Fitting an antibody to a Streptomyces ANTAR domain-containing protein

How does one antibody satisfy a surface that is oily in one place, polar in another, and carries charges of both signs? That was the problem posed by this ANTAR domain-containing protein from Streptomyces. Its helices presented hydrophobic residues, glutamines and a glutamate, while a loop offered an arginine.

The target sequence: MPIDAAAHFPIERQYVAIERDDLLKKIAGLEKEVGQLRQALVSHAVIDQAIGMVITHGRLLPDQGWDVLRTVSQNTNTKVRLIAEQIVQWPYSGRLPQDIQQALEAALARA

The starting antibody Fv: VH: QITLKESGPTLVKPTQTLTLTCTVSGFSLTGYHIHWIRQPPGKALEWLGVILMKGNTKYNAAFMSRLTITKDNSKNQVVLTMNNMDPVDTATYYCARNLGFLPTLGYWGQGTLVTVSS VL: DIQMTQSPSSLSASVGDRVTITCKASQDIRSWLAWYQQKPGKAPKLLIYDASRRFTGVPDRFSGSGYGTDFTFTISSLQPEDIATYFCQQNRDTPETFGQGTKLEIK

Predicted structure:
Amino acid sequence: MPIDAAAHFPIERQYVAIERDDLLKKIAGLEKEVGQLRQALVSHAVIDQAIGMVITHGRLLPDQGWDVLRTVSQNTNTKVRLIAEQIVQWPYSGRLPQDIQQALEAALARA
Amino acid sequence: QITLKESGPTLVKPTQTLTLTCTVSGFSLTGYHIHWIRQPPGKALEWLGVILMKGNTKYNAAFMSRLTITKDNSKNQVVLTMNNMDPVDTATYYCARNLGFLPTLGYWGQGTLVTVSS
Amino acid sequence: DIQMTQSPSSLSASVGDRVTITCKASQDIRSWLAWYQQKPGKAPKLLIYDASRRFTGVPDRFSGSGYGTDFTFTISSLQPEDIATYFCQQNRDTPETFGQGTKLEIK
């Protein structure tokens, strides 16, 4: 079996193909990590916006605003982020879901 | 203290356009919704519409074709415009603010009687 | 549109009497109901919201109950200053709608 330039050339293309595959895997991993970090930032921003609205209406300190959202979450069995999304949309929609509305007013009354 | 006050003409001729201004104090229009309601003499209250804190509106379909609600947050003013007035539109007109996160009308202006006649 | 039917349309009672006014919604409004008092020449005043919660400064003799379509407003012991017309209002859906009112007089 001859060991010549033809065998040498396919080996060089295999090196480039392996390096490209490794880089594509690294890129995909970094894109997933960036996506996860971006989602976390969006979630925190929405919650902070909802806290701002709650403390304004309730005349509360910021720590109290978080406690109100947590209480509403517990009493409605609904994730804090979903409650925050409803509160942030209220300036446009004019209404909250009834269970969230009732729990929020009850929590504000106790604060 | 939260106050709302309606102002504008008390007498309007048929076919004319009514413009009423609600001036508010003690709160920001950027944080609350303002409703317009009217009451014909001796009759039930009729909800006309609402301007939400972002400036979008919802109108009673019975009045939608001739009703416009606008606001200027910096002037603390909400303006009702109603075209093509008719004697059946004679009523006391109120502006009112929502209660907390509820659509319930917790705070009302004193109202202004608008008479539509020749 | 949700229609609100109020009963009775007028009522005469003595000081100290228990007064009951009812309001029926044409559709389920859950607890999205308010009660207002209106004296002649004055704007309505909020008494009860969310069907049963008293607004700030409202005396304990005023109360509300109900859920869904049938609602009750009660004055436990009528006072002379309670002469007024009383309205229910649904605020679940737009257009928000009012009962026709109950005129309350003292015998």
């Amino acid at each position: 079996m001859p060991i010549d330039a033809a065998a040498h050339f396919p080996i060089e293309r295999q090196y480039v193909a392996i390096e490209r595959d490794d880089l594509l895997k690294k890129i995909a991993g970094l894109e997933k990590e960036v996506g996860q970090l971006r989602q976390a930032l969006v979630s925190h921003a929405v919650i902070d916006q909802a806290i701002g609205m709650v403390i304004t209406h309730g005349r509360l300190l910021p720590d109290q605003g978080w406690d109100v959202l947590r209480t509403v979450s517990q009493n409605t069995n609904t994730k804090v982020r979903l409650i925050a999304e409803q509160i942030v949309q209220w300036p446009y929609s004019g209404r909250l879901p009834q269970d969230i509305q009732q729990a929020l007013e009850a929590a504000l009354a106790r604060a | 203290q939260i106050t709302l006050k309606e102002s504008g003409p008390t007498l309007v001729k048929p076919t004319q356009t009514l413009t009423l201004t609600c001036t508010v104090s003690g709160f920001s229009l950027t944080g609350y919704h303002i409703h317009w309601i009217r009451q014909p003499p001796g009759k039930a209250l009729e909800w006309l519409g609402v301007i939400l804190m972002k400036g979008n509106t919802k109108y009673n379909a019975a009045f939608m074709s001739r009703l416009t609600i606008t606001k200027d947050n910096s002037k603390n003013q909400v303006v009702l415009t109603m075209n093509n007035m008719d004697p059946v539109d004679t009523a006391t007109y109120y502006c009112a603010r929502n209660l907390g996160f509820l659509p319930t009308l917790g705070y009302w202006g004193q109202g202004t009687l608008v008479t539509v006649s020749s | 549109d949700i229609q609100m039917t109020q009963s009775p349309s007028s009522l005469s009672a003595s000081v100290g009497d228990r007064v009951t006014i009812t309001c029926k919604a044409s559709q389920d409004i859950r607890s999205w109901l308010a009660w207002y008092q209106q004296k002649p020449g004055k704007a309505p005043k909020l008494l009860i919201y969310d069907a049963s919660r008293r607004f700030t400064g409202v005396p304990d003799r005023f109360s509300g109950s109900g859920y869904g379509t049938d609602f009750t407003f009660t004055i436990s012991s009528l006072q002379p200053e309670d002469i007024a017309t009383y309205f229910c209002q649904q605020n679940r859906d737009t257009p928000e709608t009012f009962g026709q009112g109950t005129k309350l007089e003292i015998k």

Binder residues are marked HC for heavy chain or LC for light chain, and unmarked residues are the target's. Numbering is sequential along each chain. All structures and effects here are model-based predictions, untested by experiment.

1. We began with LC W32Q, replacing a tryptophan that hydrogen-bonded to Q98 and lay against Q98 and Q101. The mutant ranked level with the starting design, which remained the incumbent. Glutamine kept only the packing on Q98, suggesting that the indole was dispensable here.

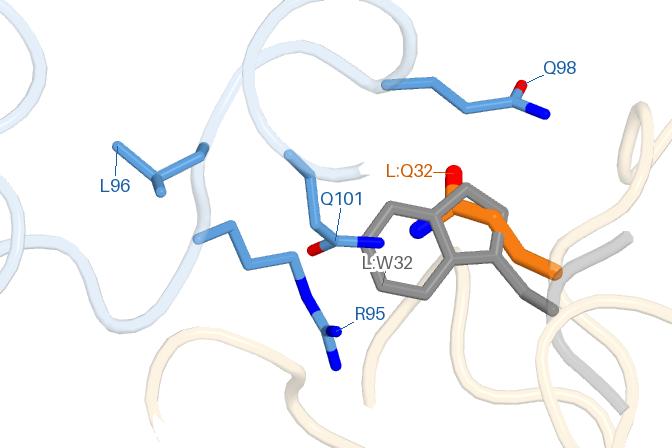
LC W32Q near Q98 and Q101, with the old side chain gray, the new one orange and target residues blue. Here and below, any dashes link polar atoms that lie close in one sampled model; the text follows the consensus of the predictions, so the two can differ.

2. Next came HC N56V/P103E with LC T94E. HC N56 touched Y92 and bonded to its backbone, HC P103 rested on R95, and LC T94 grazed that arginine. Predicted binding was weaker. The complex could not be modelled reliably, so no particular replacement could be blamed.

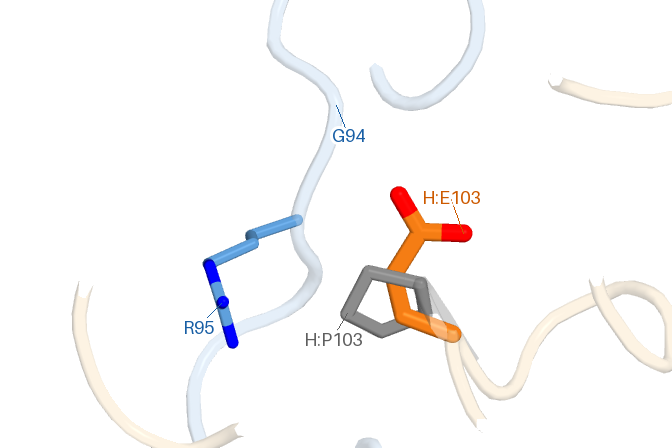
HC P103E beside G94 and R95.

3. HC F101N replaced a ring nestled among M53, H57, W90, L96, L104 and L108. This mutant ranked far lower. No dependable binding geometry emerged, probably because a small polar amide could not fill that largely hydrophobic pocket.

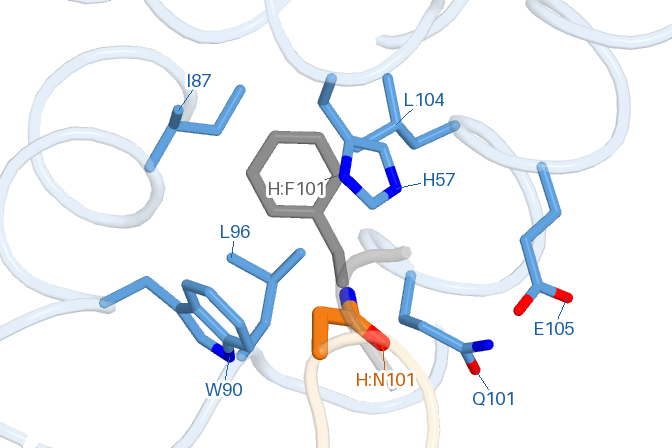
HC F101N among H57, W90, L96 and L104.

4. HC L52A/L102V came with LC R92K. HC L52 lay along Y92, S93 and G94, HC L102 touched Q101 and E105, and the LC R92 backbone bonded to R95. Predicted binding was essentially unchanged, and the incumbent stayed. The valine kept its neighbors, while the alanine and lysine made only glancing contact. Gains elsewhere, including a hydrogen bond from LC D50 to Q101, may have offset the losses.

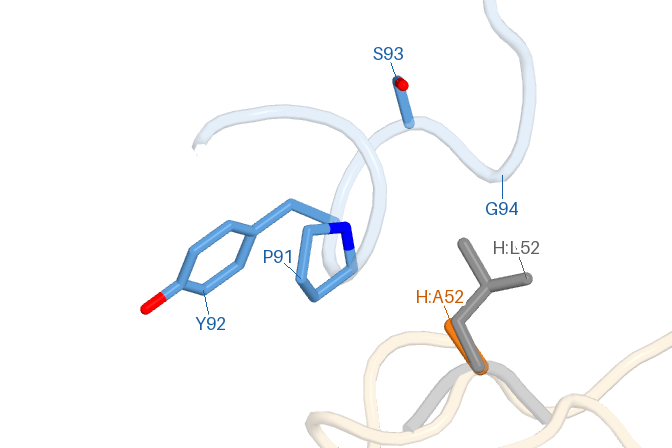
HC L52A alongside Y92, S93 and G94.

5. HC L102P put proline where leucine had met Q101 and E105. It was predicted to impair binding severely, and the antibody's placement became uncertain. Proline restricts the backbone and lacks an amide hydrogen, so it may have distorted the loop carrying HC F101.

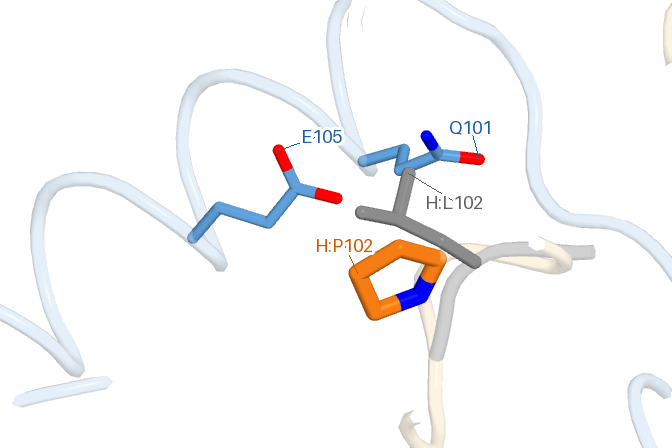
HC L102P beside Q101 and E105.

6. HC L102V, at that same contact, was combined with LC R53K/D93E. LC R53 had only brushed E105 and A109, as LC D93 had R95. The mutant ranked higher and became the incumbent. LC K53 formed a salt bridge with E105, while the other replacements kept their predecessors' contacts. That charge pair was a plausible cause, though it was never tested alone.

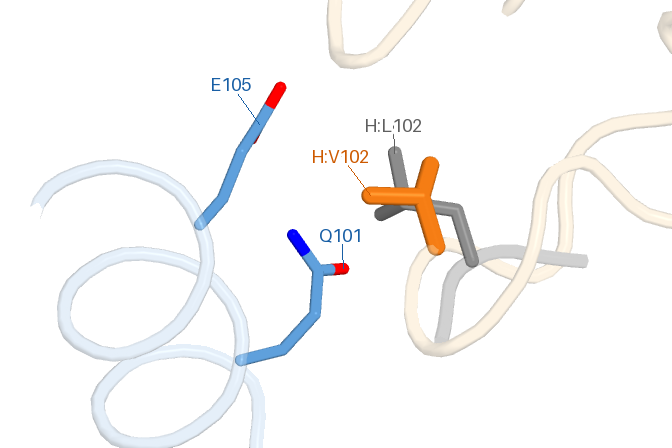
HC L102V beside Q101 and E105.

7. HC L52H exchanged the leucine lying along Y92, S93 and G94. Predicted binding was stronger, and the replacement was kept. Histidine still packed against Y92 and S93 and added a hydrogen bond to the Y92 backbone. A ring with a polar edge apparently suited this exposed main chain, even though HC K58 lost its bond to S93.

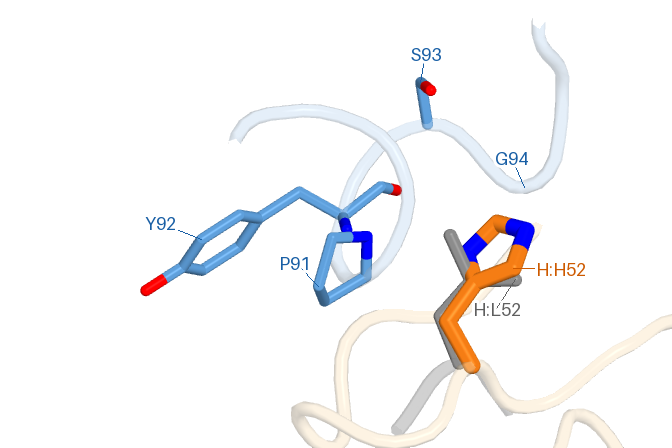
HC L52H alongside Y92, S93 and G94.

8. LC S31L/W32I/R92Y replaced a serine bonded to Q98 and Q102, a tryptophan resting on Q98, and an arginine now skimming R95. The mutant was inferior by the score. Leucine touched Q102, isoleucine scarcely reached the target, and the tyrosine's backbone bonded to R95. Losing the hydrogen bonds to the glutamines may have outweighed that gain.

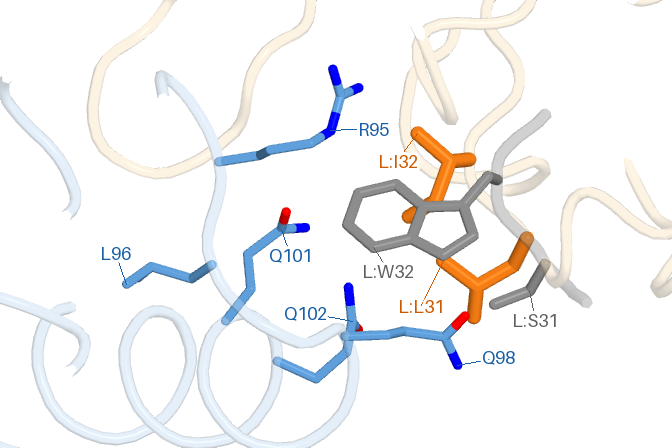
LC S31L/W32I near Q98, Q101 and Q102.

9. HC N56D with LC S31D/W32F changed the asparagine bonded to the Y92 backbone and the same serine and tryptophan at Q98. Predicted binding was much weaker. Without a trustworthy structure, contacts could not explain why, although aspartate's side chain cannot donate a hydrogen bond as asparagine's can.

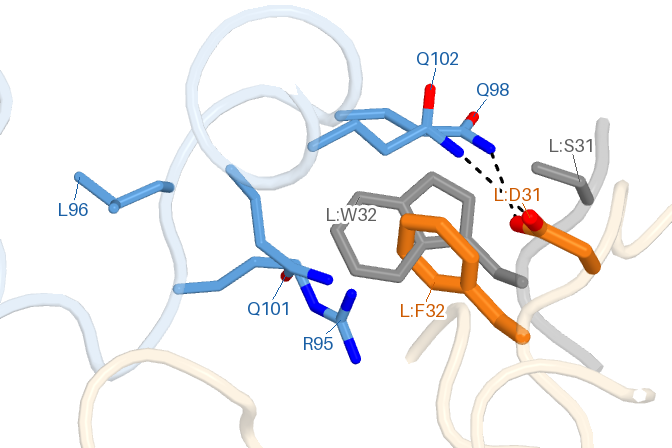
LC S31D/W32F near Q98, Q101 and Q102.

10. LC R30E reversed the charge of a residue that hardly reached Q98. The mutant ranked about the same and was not kept. Glutamate was just as peripheral, which probably explained the indifference.

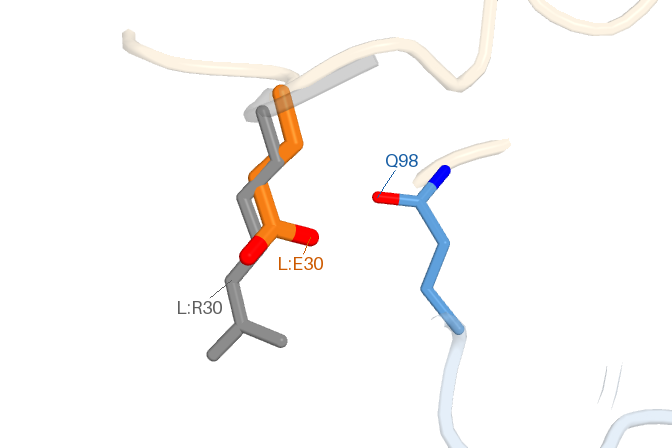
LC R30E beside Q98.

11. HC K54A trimmed a lysine lying against P91 and Y92. This was predicted to boost binding, giving a new incumbent. Alanine preserved that packing and gained a backbone-to-backbone hydrogen bond with P91. The shorter side chain perhaps let the main chains settle closer together.

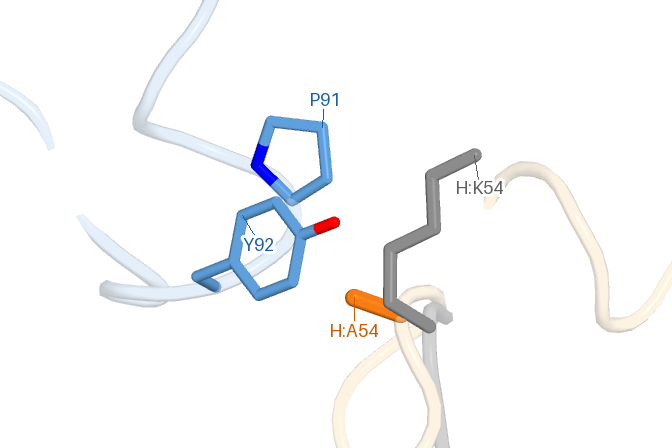
HC K54A beside P91 and Y92.

12. HC F101Y added a hydroxyl to the ring in the pocket, whose contacts by now included V54 and I87. The mutant ranked lower. Tyrosine hydrogen-bonded to H57 and the M53 backbone but lost packing against M53, V54 and I87. The new bonds apparently did not repay the poorer hydrophobic fit.

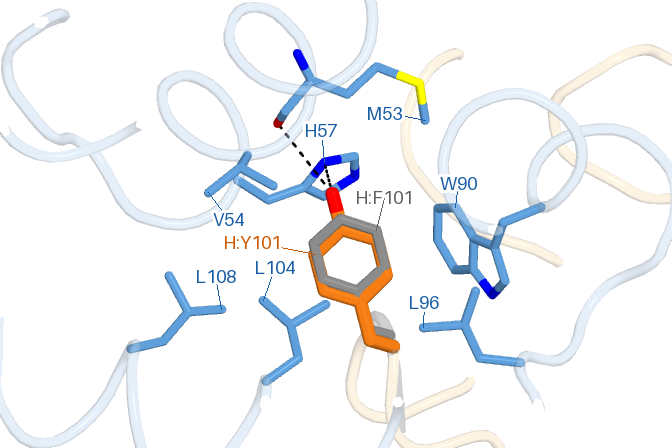
HC F101Y among M53, V54, H57 and W90.

13. HC F101S with LC S31L/R92D altered that ring, the serine bonded to Q98 and Q102, and the arginine grazing R95. The combination was predicted to diminish binding sharply and yielded no credible arrangement. An emptied pocket was the likeliest cause, given the earlier asparagine result, though the other replacements may have contributed.

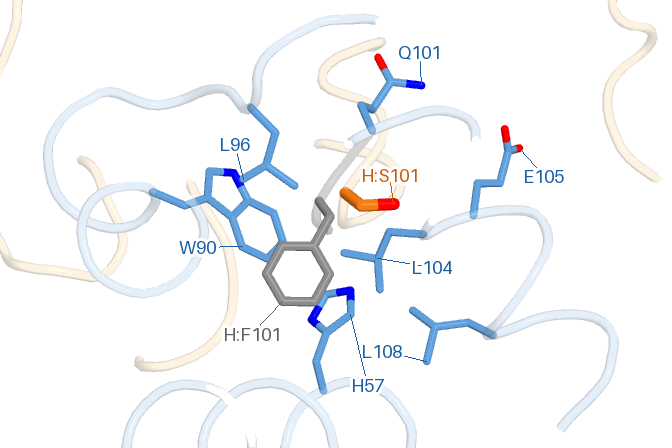
HC F101S among H57, W90, L96 and L104.

14. HC F101W came with LC R30N/N91D/R92H. Besides the pocket ring, these replaced LC N91, whose backbone bonded to R95, and arginines at the fringes of Q98 and R95. The mutant was inferior by the score. Tryptophan retained most pocket contacts but lost L108, while the replaced LC positions interacted much as before. The larger ring may have fitted less well, but its effect was not isolated.

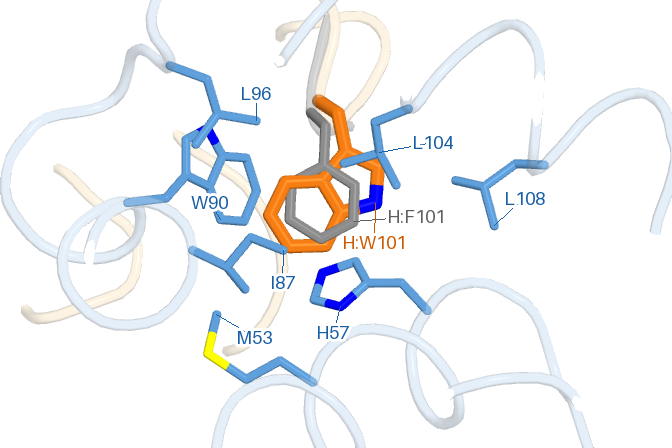
HC F101W among M53, W90, L104 and L108.

15. HC G31L/V102I was joined by LC S31E. The glycine's backbone bonded to H57, the valine touched Q101 and E105, and the serine bonded to Q98 and Q102. Predicted binding was weaker. Leucine kept the backbone bond and reached T56, but isoleucine lost Q101 and glutamate engaged only Q98. Those losses along the glutamine-rich helix may have tipped the balance.

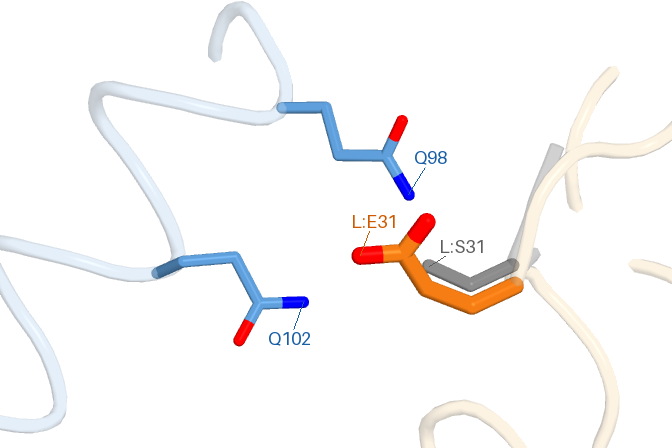
LC S31E beside Q98 and Q102.

16. HC G31L, beside H57, returned with LC S31A/R92K/T94D. LC S31 bonded to Q98 and Q102, LC R92 brushed R95, and LC T94 had no consistent partner. This mutant was superior by the score and became the incumbent. LC D94 formed a salt bridge with R95, leucine again reached T56, alanine bonded to Q98 through its backbone, and lysine stayed marginal. The salt bridge was an attractive explanation, but the credit belonged to the set.

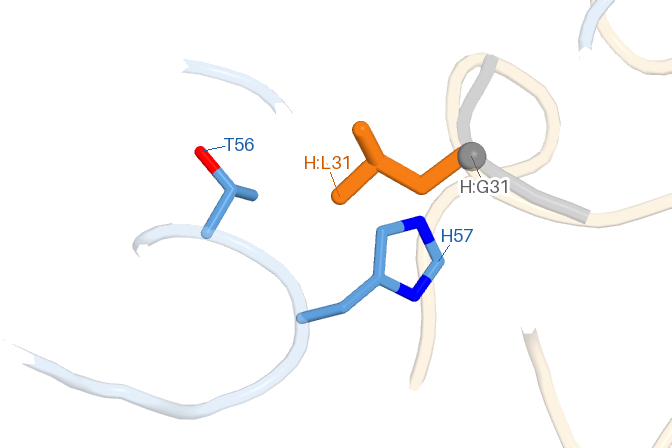
HC G31L beside T56 and H57.

17. HC N56I replaced the asparagine that touched Y92 and bonded to its backbone. The mutant ranked far lower. Isoleucine still touched Y92, but the hydrogen bond vanished, as did the packing of HC H52 on Y92 and the bond from HC A54 to P91. The asparagine probably held this whole loop in register.

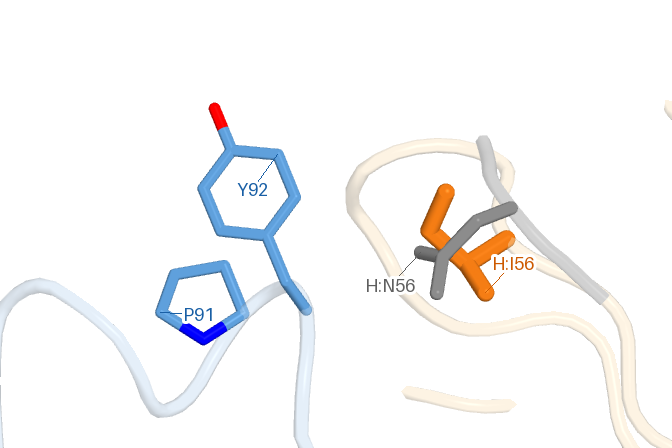
HC N56I beside P91 and Y92.

The best design was therefore mutant 16, carrying HC G31L/L52H/K54A/L102V and LC S31A/R53K/R92K/D93E/T94D. It ranked far higher than the start, and its interface was predicted with confidence.

Its sequence: VH: QITLKESGPTLVKPTQTLTLTCTVSGFSLTLYHIHWIRQPPGKALEWLGVIHMAGNTKYNAAFMSRLTITKDNSKNQVVLTMNNMDPVDTATYYCARNLGFVPTLGYWGQGTLVTVSS VL: DIQMTQSPSSLSASVGDRVTITCKASQDIRAWLAWYQQKPGKAPKLLIYDASKRFTGVPDRFSGSGYGTDFTFTISSLQPEDIATYFCQQNKEDPETFGQGTKLEIK

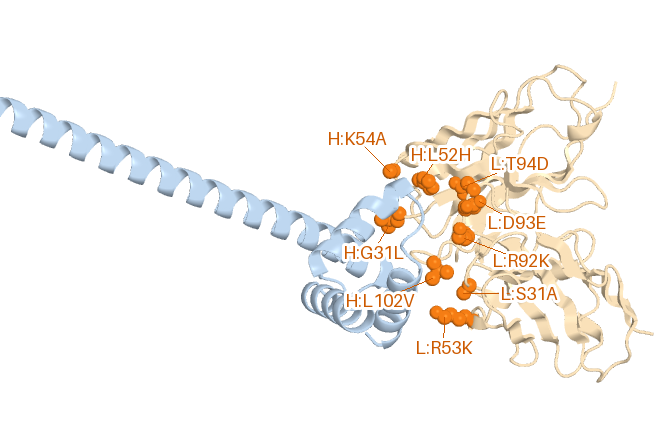
The whole final complex, with the target pale blue, the binder pale orange and side chains that differ from the start as orange spheres.

So what did this target want? The predictions favored phenylalanine at HC 101, filling the hydrophobic pocket around W90, L96 and L104. Along P91 and Y92, they favored hydrogen bonds to the target's backbone, with histidine at HC 52, a small alanine at HC 54 and asparagine at HC 56.

Less certainly, because these replacements came in groups, they favored complementary charges: lysine at LC 53 facing E105, and aspartate at LC 94 joining LC E96 at R95. The preferred designs also had valine at HC 102 and a small residue at LC 31, whereas LC 30 tolerated either charge.

The changes to avoid were a polar group in the pocket, proline at HC 102 and loss of the HC 56 asparagine. Every mutant with a larger ring at HC 101, or a bulkier or acidic residue at LC 31, also ranked lower.